User: The target is a PAS domain-containing protein from Emcibacteraceae.

Target sequence: MANFVPEFERKHFSSEVHGQLYDYWLRRKGDRLMPSRQDIGPEEIPSLLPHLIMLDVYGKPGHYQFKVRLTGTQVDQIVGQSLTGKWAHDFPNSEGLSRRFCWLVENRRPYYSEDRLMFVSKDFKNYSCLVCPLSSDGQSVDKILASNDYY

Starting binder: GKIIRKILEIILRILELILWIIDKELNKLEQKIRKIEKRLEDRESGEDRDFSEEDTEEDKEELRELEKEKKFLQPIRSLVIMLIMLVENALDRQ

Reply: All the structures and outcomes discussed here are computed predictions, not laboratory measurements.

User: Does R77S/D92E push the binder's predicted affinity up or down?

Reply: Down, by prediction. The binder's R77 hydrogen-bonds to target T71 and T73 and forms a salt bridge with D76, whereas the much shorter serine only grazes T73. Binder position 92 touches target Q38 with either acid. Losing the arginine's network is the likelier cause, though the edits are not tested separately.

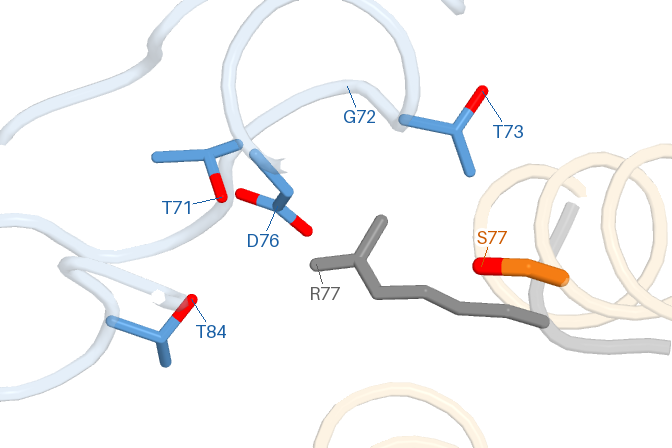
R77S near target T71, T73 and D76, with the old side chain gray, the new one orange and target residues blue. Each close-up shows one of several predicted models, with close polar atoms joined by dashes; a bond that most other predictions lack is treated as absent in the text.

User: Estimate whether M85W/N89W improves, impairs or maintains predicted binding.

Reply: It is predicted to impair binding severely. On the binder's second helix, M85 nestles among target R37, P42, L49 and L70, while N89 hydrogen-bonds to R37 and the I40 backbone. With both tryptophans, no reliable bound arrangement emerges. The rings may be too bulky here, but neither can be blamed individually.

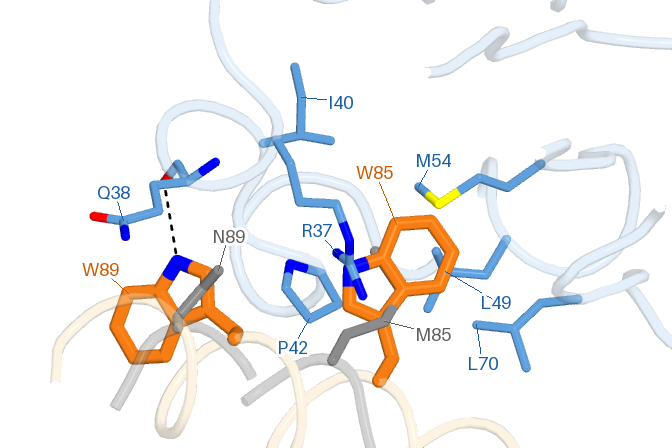
M85W/N89W with target R37, I40, P42, L49 and L70.

User: Give me a call on L86V: keep, cut or indifferent?

Reply: Cut; predicted binding worsens. The binder's L86 rests against the ring of target P42. Valine is also hydrophobic, but it is a carbon shorter and hardly reaches the proline, which suggests that a snug nonpolar fit matters here.

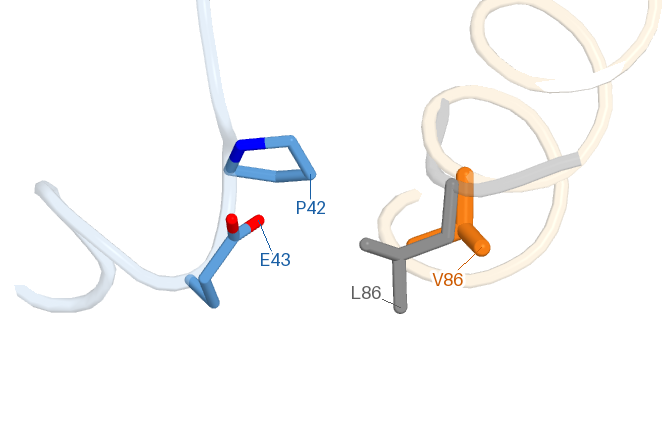
L86V beside target P42 and E43.

User: Would E16W be preferred over the reference, still the starting binder, for engaging the target?

Reply: No; neither is predicted to bind better. E16, on the binder's first helix, forms a salt bridge with target R69. Tryptophan instead lies against R69 and L70, while binder I84 loses its contact with L70. The gains and losses may cancel, and E16 stays.

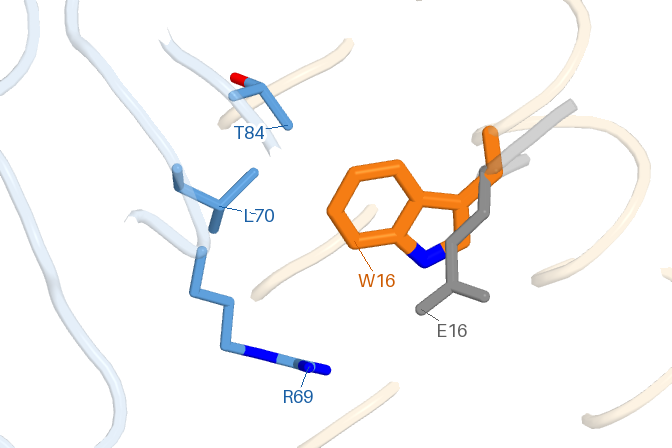
E16W near target R69 and L70.

User: What is your opinion of S78R: predicted affinity up or down?

Reply: Down, in the model. The binder's S78 hydrogen-bonds to target T73. Arginine gives up that bond and leans on target P50, and binder R34 loses a bond to the target's V79 backbone. A long, positive side chain seems poorly suited to a partner so close by.

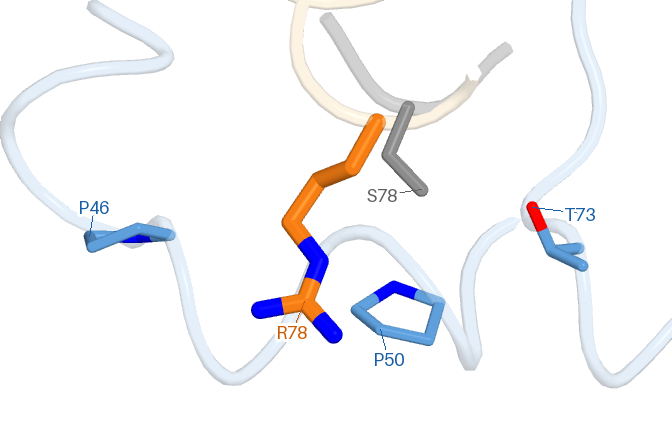
S78R with target P50 and T73.

User: Is D23S/E41D expected to improve, impair or maintain binding?

Reply: It is predicted to improve binding, and this mutant becomes the reference. The binder's D23 hydrogen-bonds to target S82 but sits close to the negative charge of target D76. Serine only brushes S82, yet removes that repulsion. Binder position 41 has no consistent contact before or after.

Further along the first helix, N27 now meets target Q81, Q31 bonds to the G80 backbone, and R34 trades the backbone of V79 for that of I78. Relief of the charge conflict is a plausible explanation, although no mutant isolates D23S.

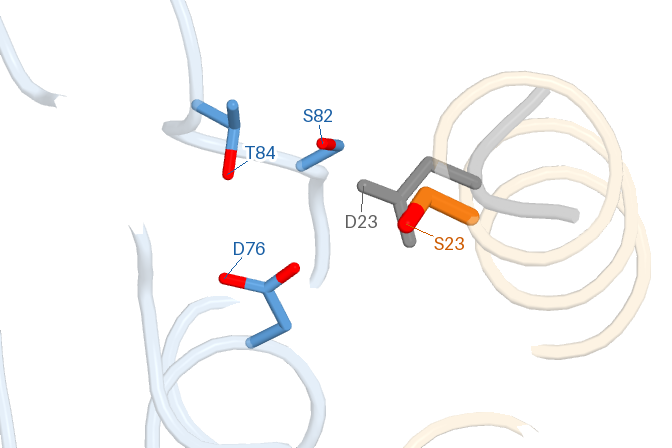
D23S near target D76 and S82.

User: Keep, cut or indifferent on N27Y?

Reply: Cut; modelled binding worsens. The binder's N27 touches target Q81, and tyrosine covers both G80 and Q81. However, binder R34 loses a bond to the target's V120 backbone, and binder I81 parts from target L70. The larger ring may nudge the binder out of position.

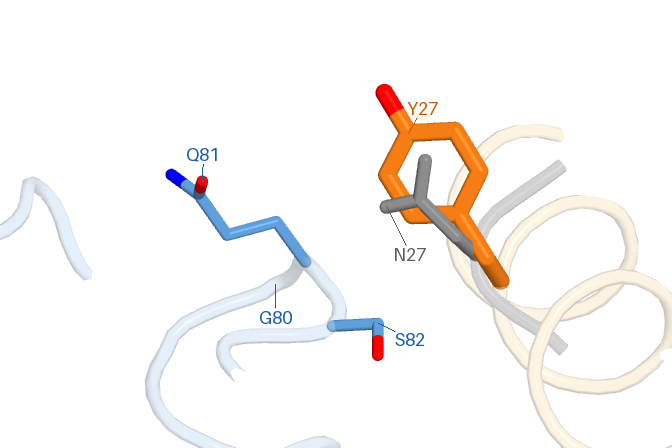
N27Y against target G80 and Q81.

User: Would E88Y/D92H be preferred over the reference?

Reply: No, the reference is predicted to bind far better. The binder's E88 forms salt bridges with target R37 and R69, and its D92 touches target Q38. The mutant has no dependable placement on the target. Removing both acids near those arginines, adding ring bulk, or the two together could be responsible.

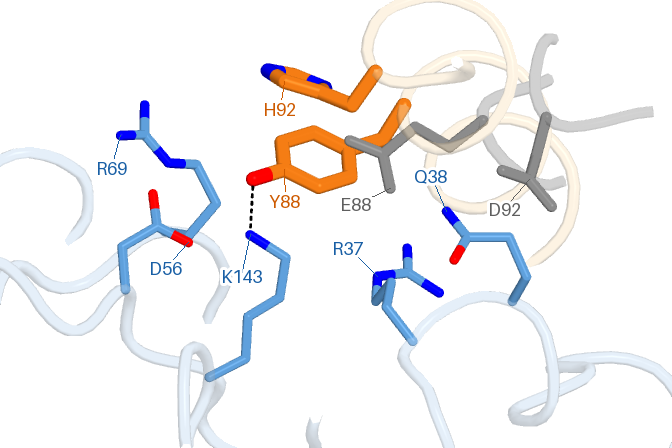
E88Y/D92H with target R37, Q38 and R69.

User: Which way does Q31R/L86K move the computed affinity?

Reply: Down, according to the prediction. At binder position 86, lysine preserves the contact with target P42 and adds a salt bridge to E43. At position 31, arginine forfeits glutamine's bond to the target's G80 backbone and finds no stable partner. Binder R34 also loses its backbone bonds to target I78 and V120, and binder I81 leaves L70. The new salt bridge apparently cannot offset these losses, though each edit's share is unknown.

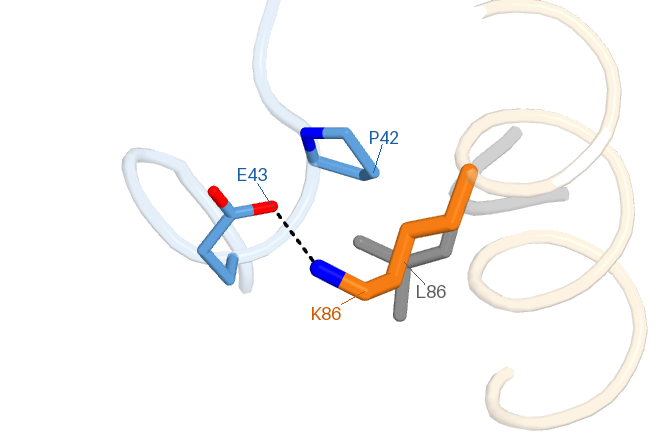
L86K beside target P42 and E43.

User: Estimate the effect of E88M: improves, impairs or maintains?

Reply: It is expected to impair binding. Methionine touches target R37 but cannot reproduce glutamate's salt bridges with R37 and R69. Binder N89 gains contact with target Q38, while N27, Q31 and R34 on the first helix lose contacts with target Q81, G80 and I78, respectively. In this reference, the cost may come partly from that distant loosening.

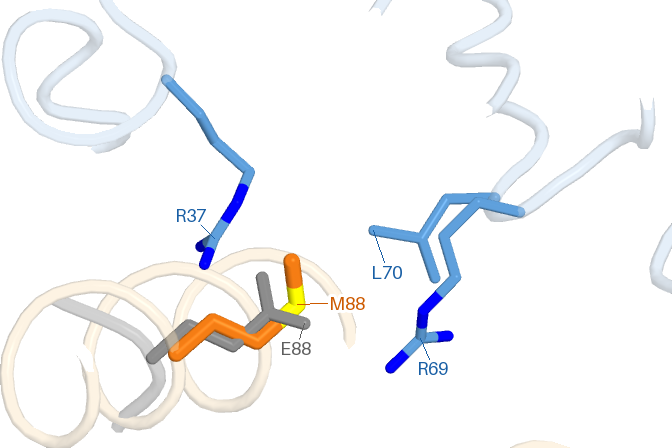
E88M near target R37 and R69.

User: What is your call on S78D: keep, cut or indifferent?

Reply: Keep; predicted binding improves, so S78D joins D23S/E41D in the reference. Aspartate hydrogen-bonds to target T73 just as serine does, so the contacts alone do not explain the gain. A charged acceptor may make that bond stronger. A short side chain that holds on to T73 would also fit the poorer result with arginine.

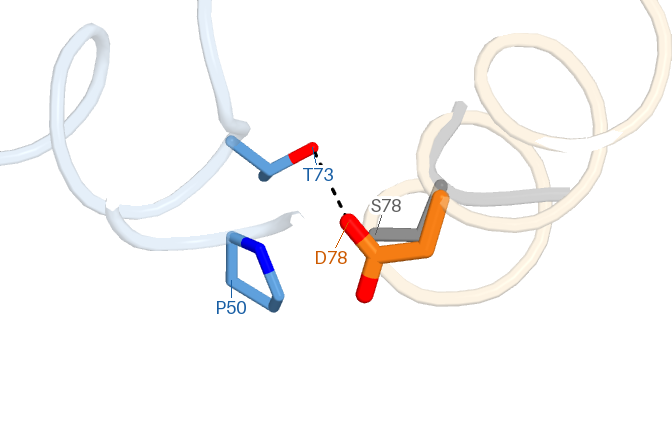
S78D with target T73 and P50.

User: Would R34N be expected to engage the target better than this reference?

Reply: No; the two are predicted to bind about equally. The binder's R34 now hydrogen-bonds to the backbones of target Q77, I78 and V120. Asparagine instead touches and bonds to target K122, and binder R77 gains close contact with D76. The arginine's network appears replaceable, but the edit is not carried forward.

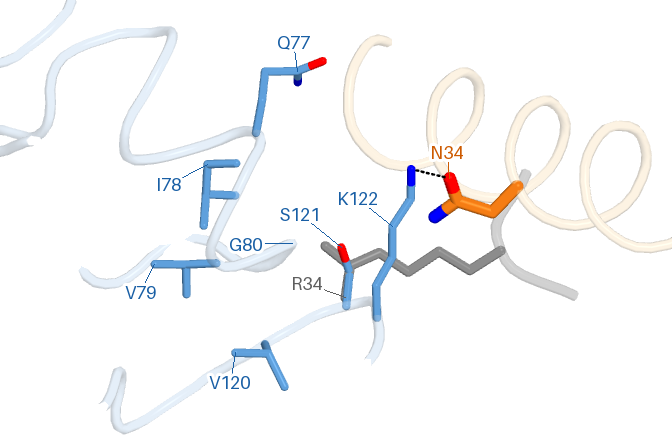
R34N among target Q77, I78, V120 and K122.

User: Do you expect M82Y to send affinity up or down?

Reply: Neither direction, the model suggests. The binder's M82 lies against target P42, P46 and L49. Tyrosine retains P42 and L49 and exchanges P46 for E43. This largely nonpolar patch seems to accept a ring as readily as a flexible chain, and methionine stays.

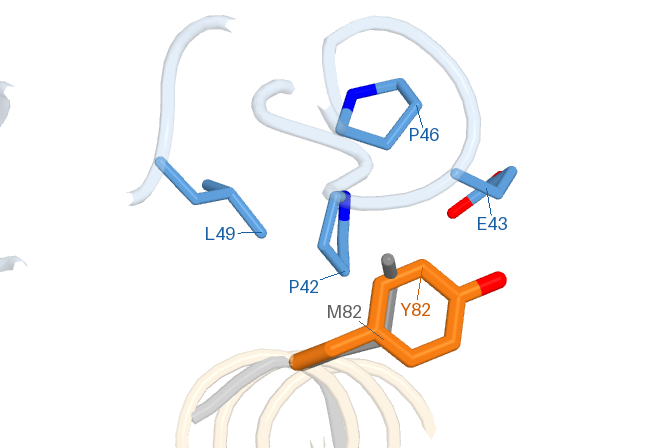
M82Y with target P42, E43, P46 and L49.

User: Is E88L predicted to improve, impair or maintain binding?

Reply: It is predicted to maintain binding. Leucine loses glutamate's salt bridges but sits against both target R37 and R69, and its backbone bonds to R37. Binder D92 takes up a salt bridge with R37, and binder L26 meets target Q77, although N27 and R34 lose contacts. These exchanges may balance, so a charge at position 88 looks dispensable in this setting. The reference keeps E88.

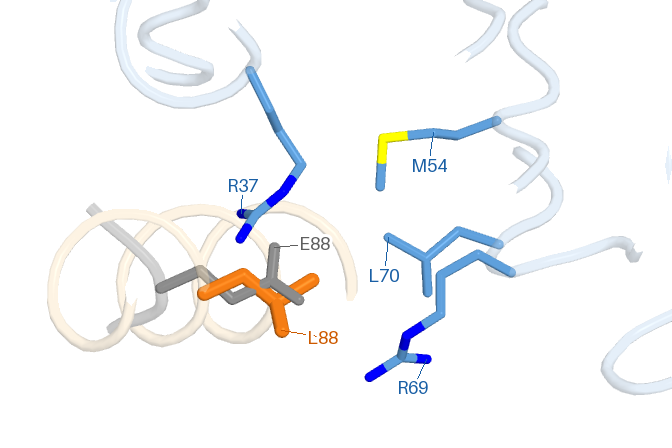
E88L near target R37 and R69.

User: And E16F/N27Y: keep, cut or indifferent?

Reply: Cut; computed binding worsens. Phenylalanine replaces the salt bridge to target R69 with contact against R69 and L70, much as tryptophan does. Tyrosine touches target G80 instead of Q81, and binder R34 loses its backbone bonds to target Q77, I78 and V120. N27Y is the stronger suspect because it also lowers predicted binding alone, though E16F may contribute.

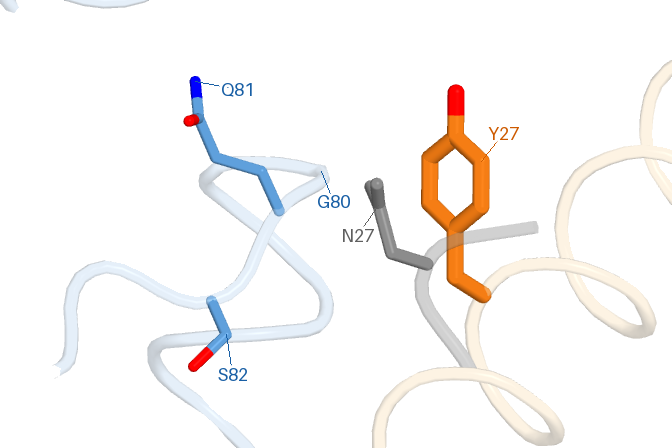
N27Y beside target G80 and Q81.

User: Would R34N/E88M be preferred over the reference?

Reply: No; neither comes out ahead in predicted binding. Asparagine exchanges R34's bonds for one to the target's S121 backbone. Methionine gives up E88's salt bridges and takes over binder M85's contacts with target R37, while binder D92 forms a salt bridge to that arginine.

D92 does the same with E88L, but not in the earlier E88M mutant, so it may be compensating. Both S78D and R34N are absent from that earlier mutant, however, which leaves the cause open. The reference is unchanged.

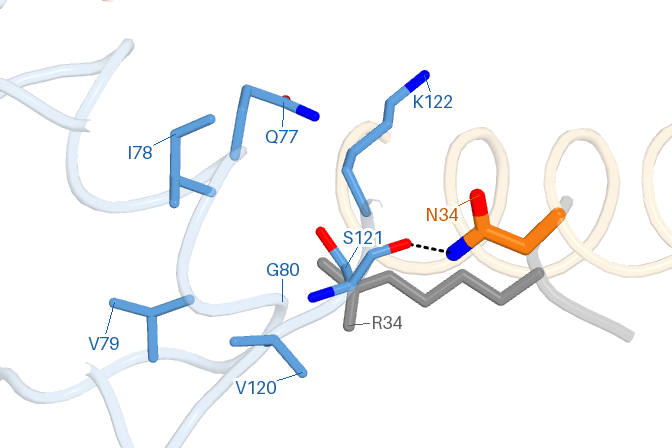
R34N with target Q77, I78, V120 and S121.

User: Does E30I/E37I raise or lower the modelled affinity?

Reply: Neither, it seems from the prediction. The binder's E30 only skims target Q77 and G80, and isoleucine settles against Q77. The binder's E37 scarcely reaches target K122, and its replacement has no lasting contact. Both positions appear peripheral, and the edits are not retained.

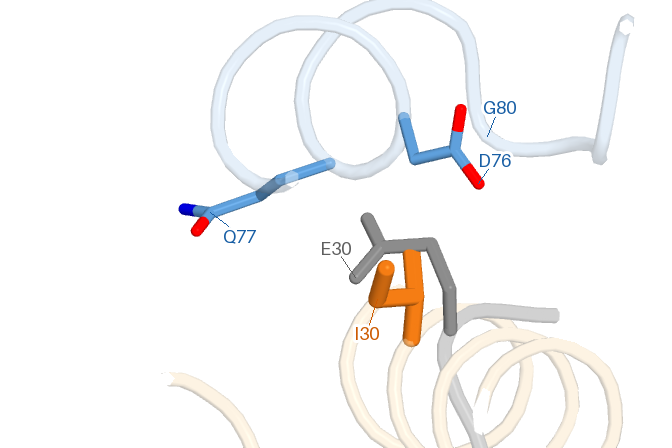
E30I near target Q77 and G80.

User: Which design is best overall?

Reply: The one carrying D23S/E41D/S78D. It is predicted to bind far better than the starting binder, with a confidently modelled interface. In this complex, binder D41 also forms a salt bridge with target K122.

Final binder: GKIIRKILEIILRILELILWIISKELNKLEQKIRKIEKRLDDRESGEDRDFSEEDTEEDKEELRELEKEKKFLQPIRDLVIMLIMLVENALDRQ

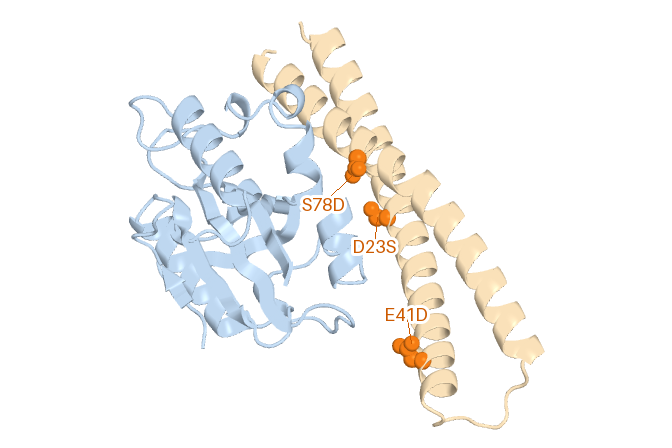
The whole final complex, with the target pale blue, the binder pale orange and side chains that differ from the start as orange spheres.

User: What does this target want from a binder?

Reply: The predictions favor a second helix that covers target P42, P46, L49 and L70 with hydrophobic side chains at binder positions 81, 82, 84, 85 and 86. Methionine or tyrosine serves at 82, and leucine is preferred to valine at 86.

Polar contacts flank that patch. At one end, the models favor arginine at binder position 77, reaching target T71, T73 and D76, and aspartate at 78, bonding to T73. At the other, binder N89 and E88 engage target R37, and E88 also reaches R69. Leucine can stand in at 88, while methionine's result depends on the rest of the binder.

On the first helix, the favored design has small, neutral S23 near target D76, with N27 and Q31 along the target's G80 and Q81 loop. Binder positions 16, 30, 34 and 37 tolerate the changes seen in the neutral mutants.

The predictions argue against arginine at binder position 78, tyrosine at 27 and probably an acid at 23. Paired rings at 85 and 89, or at 88 and 92, fare worst. An added contact deserves caution when it costs established ones elsewhere along the helices.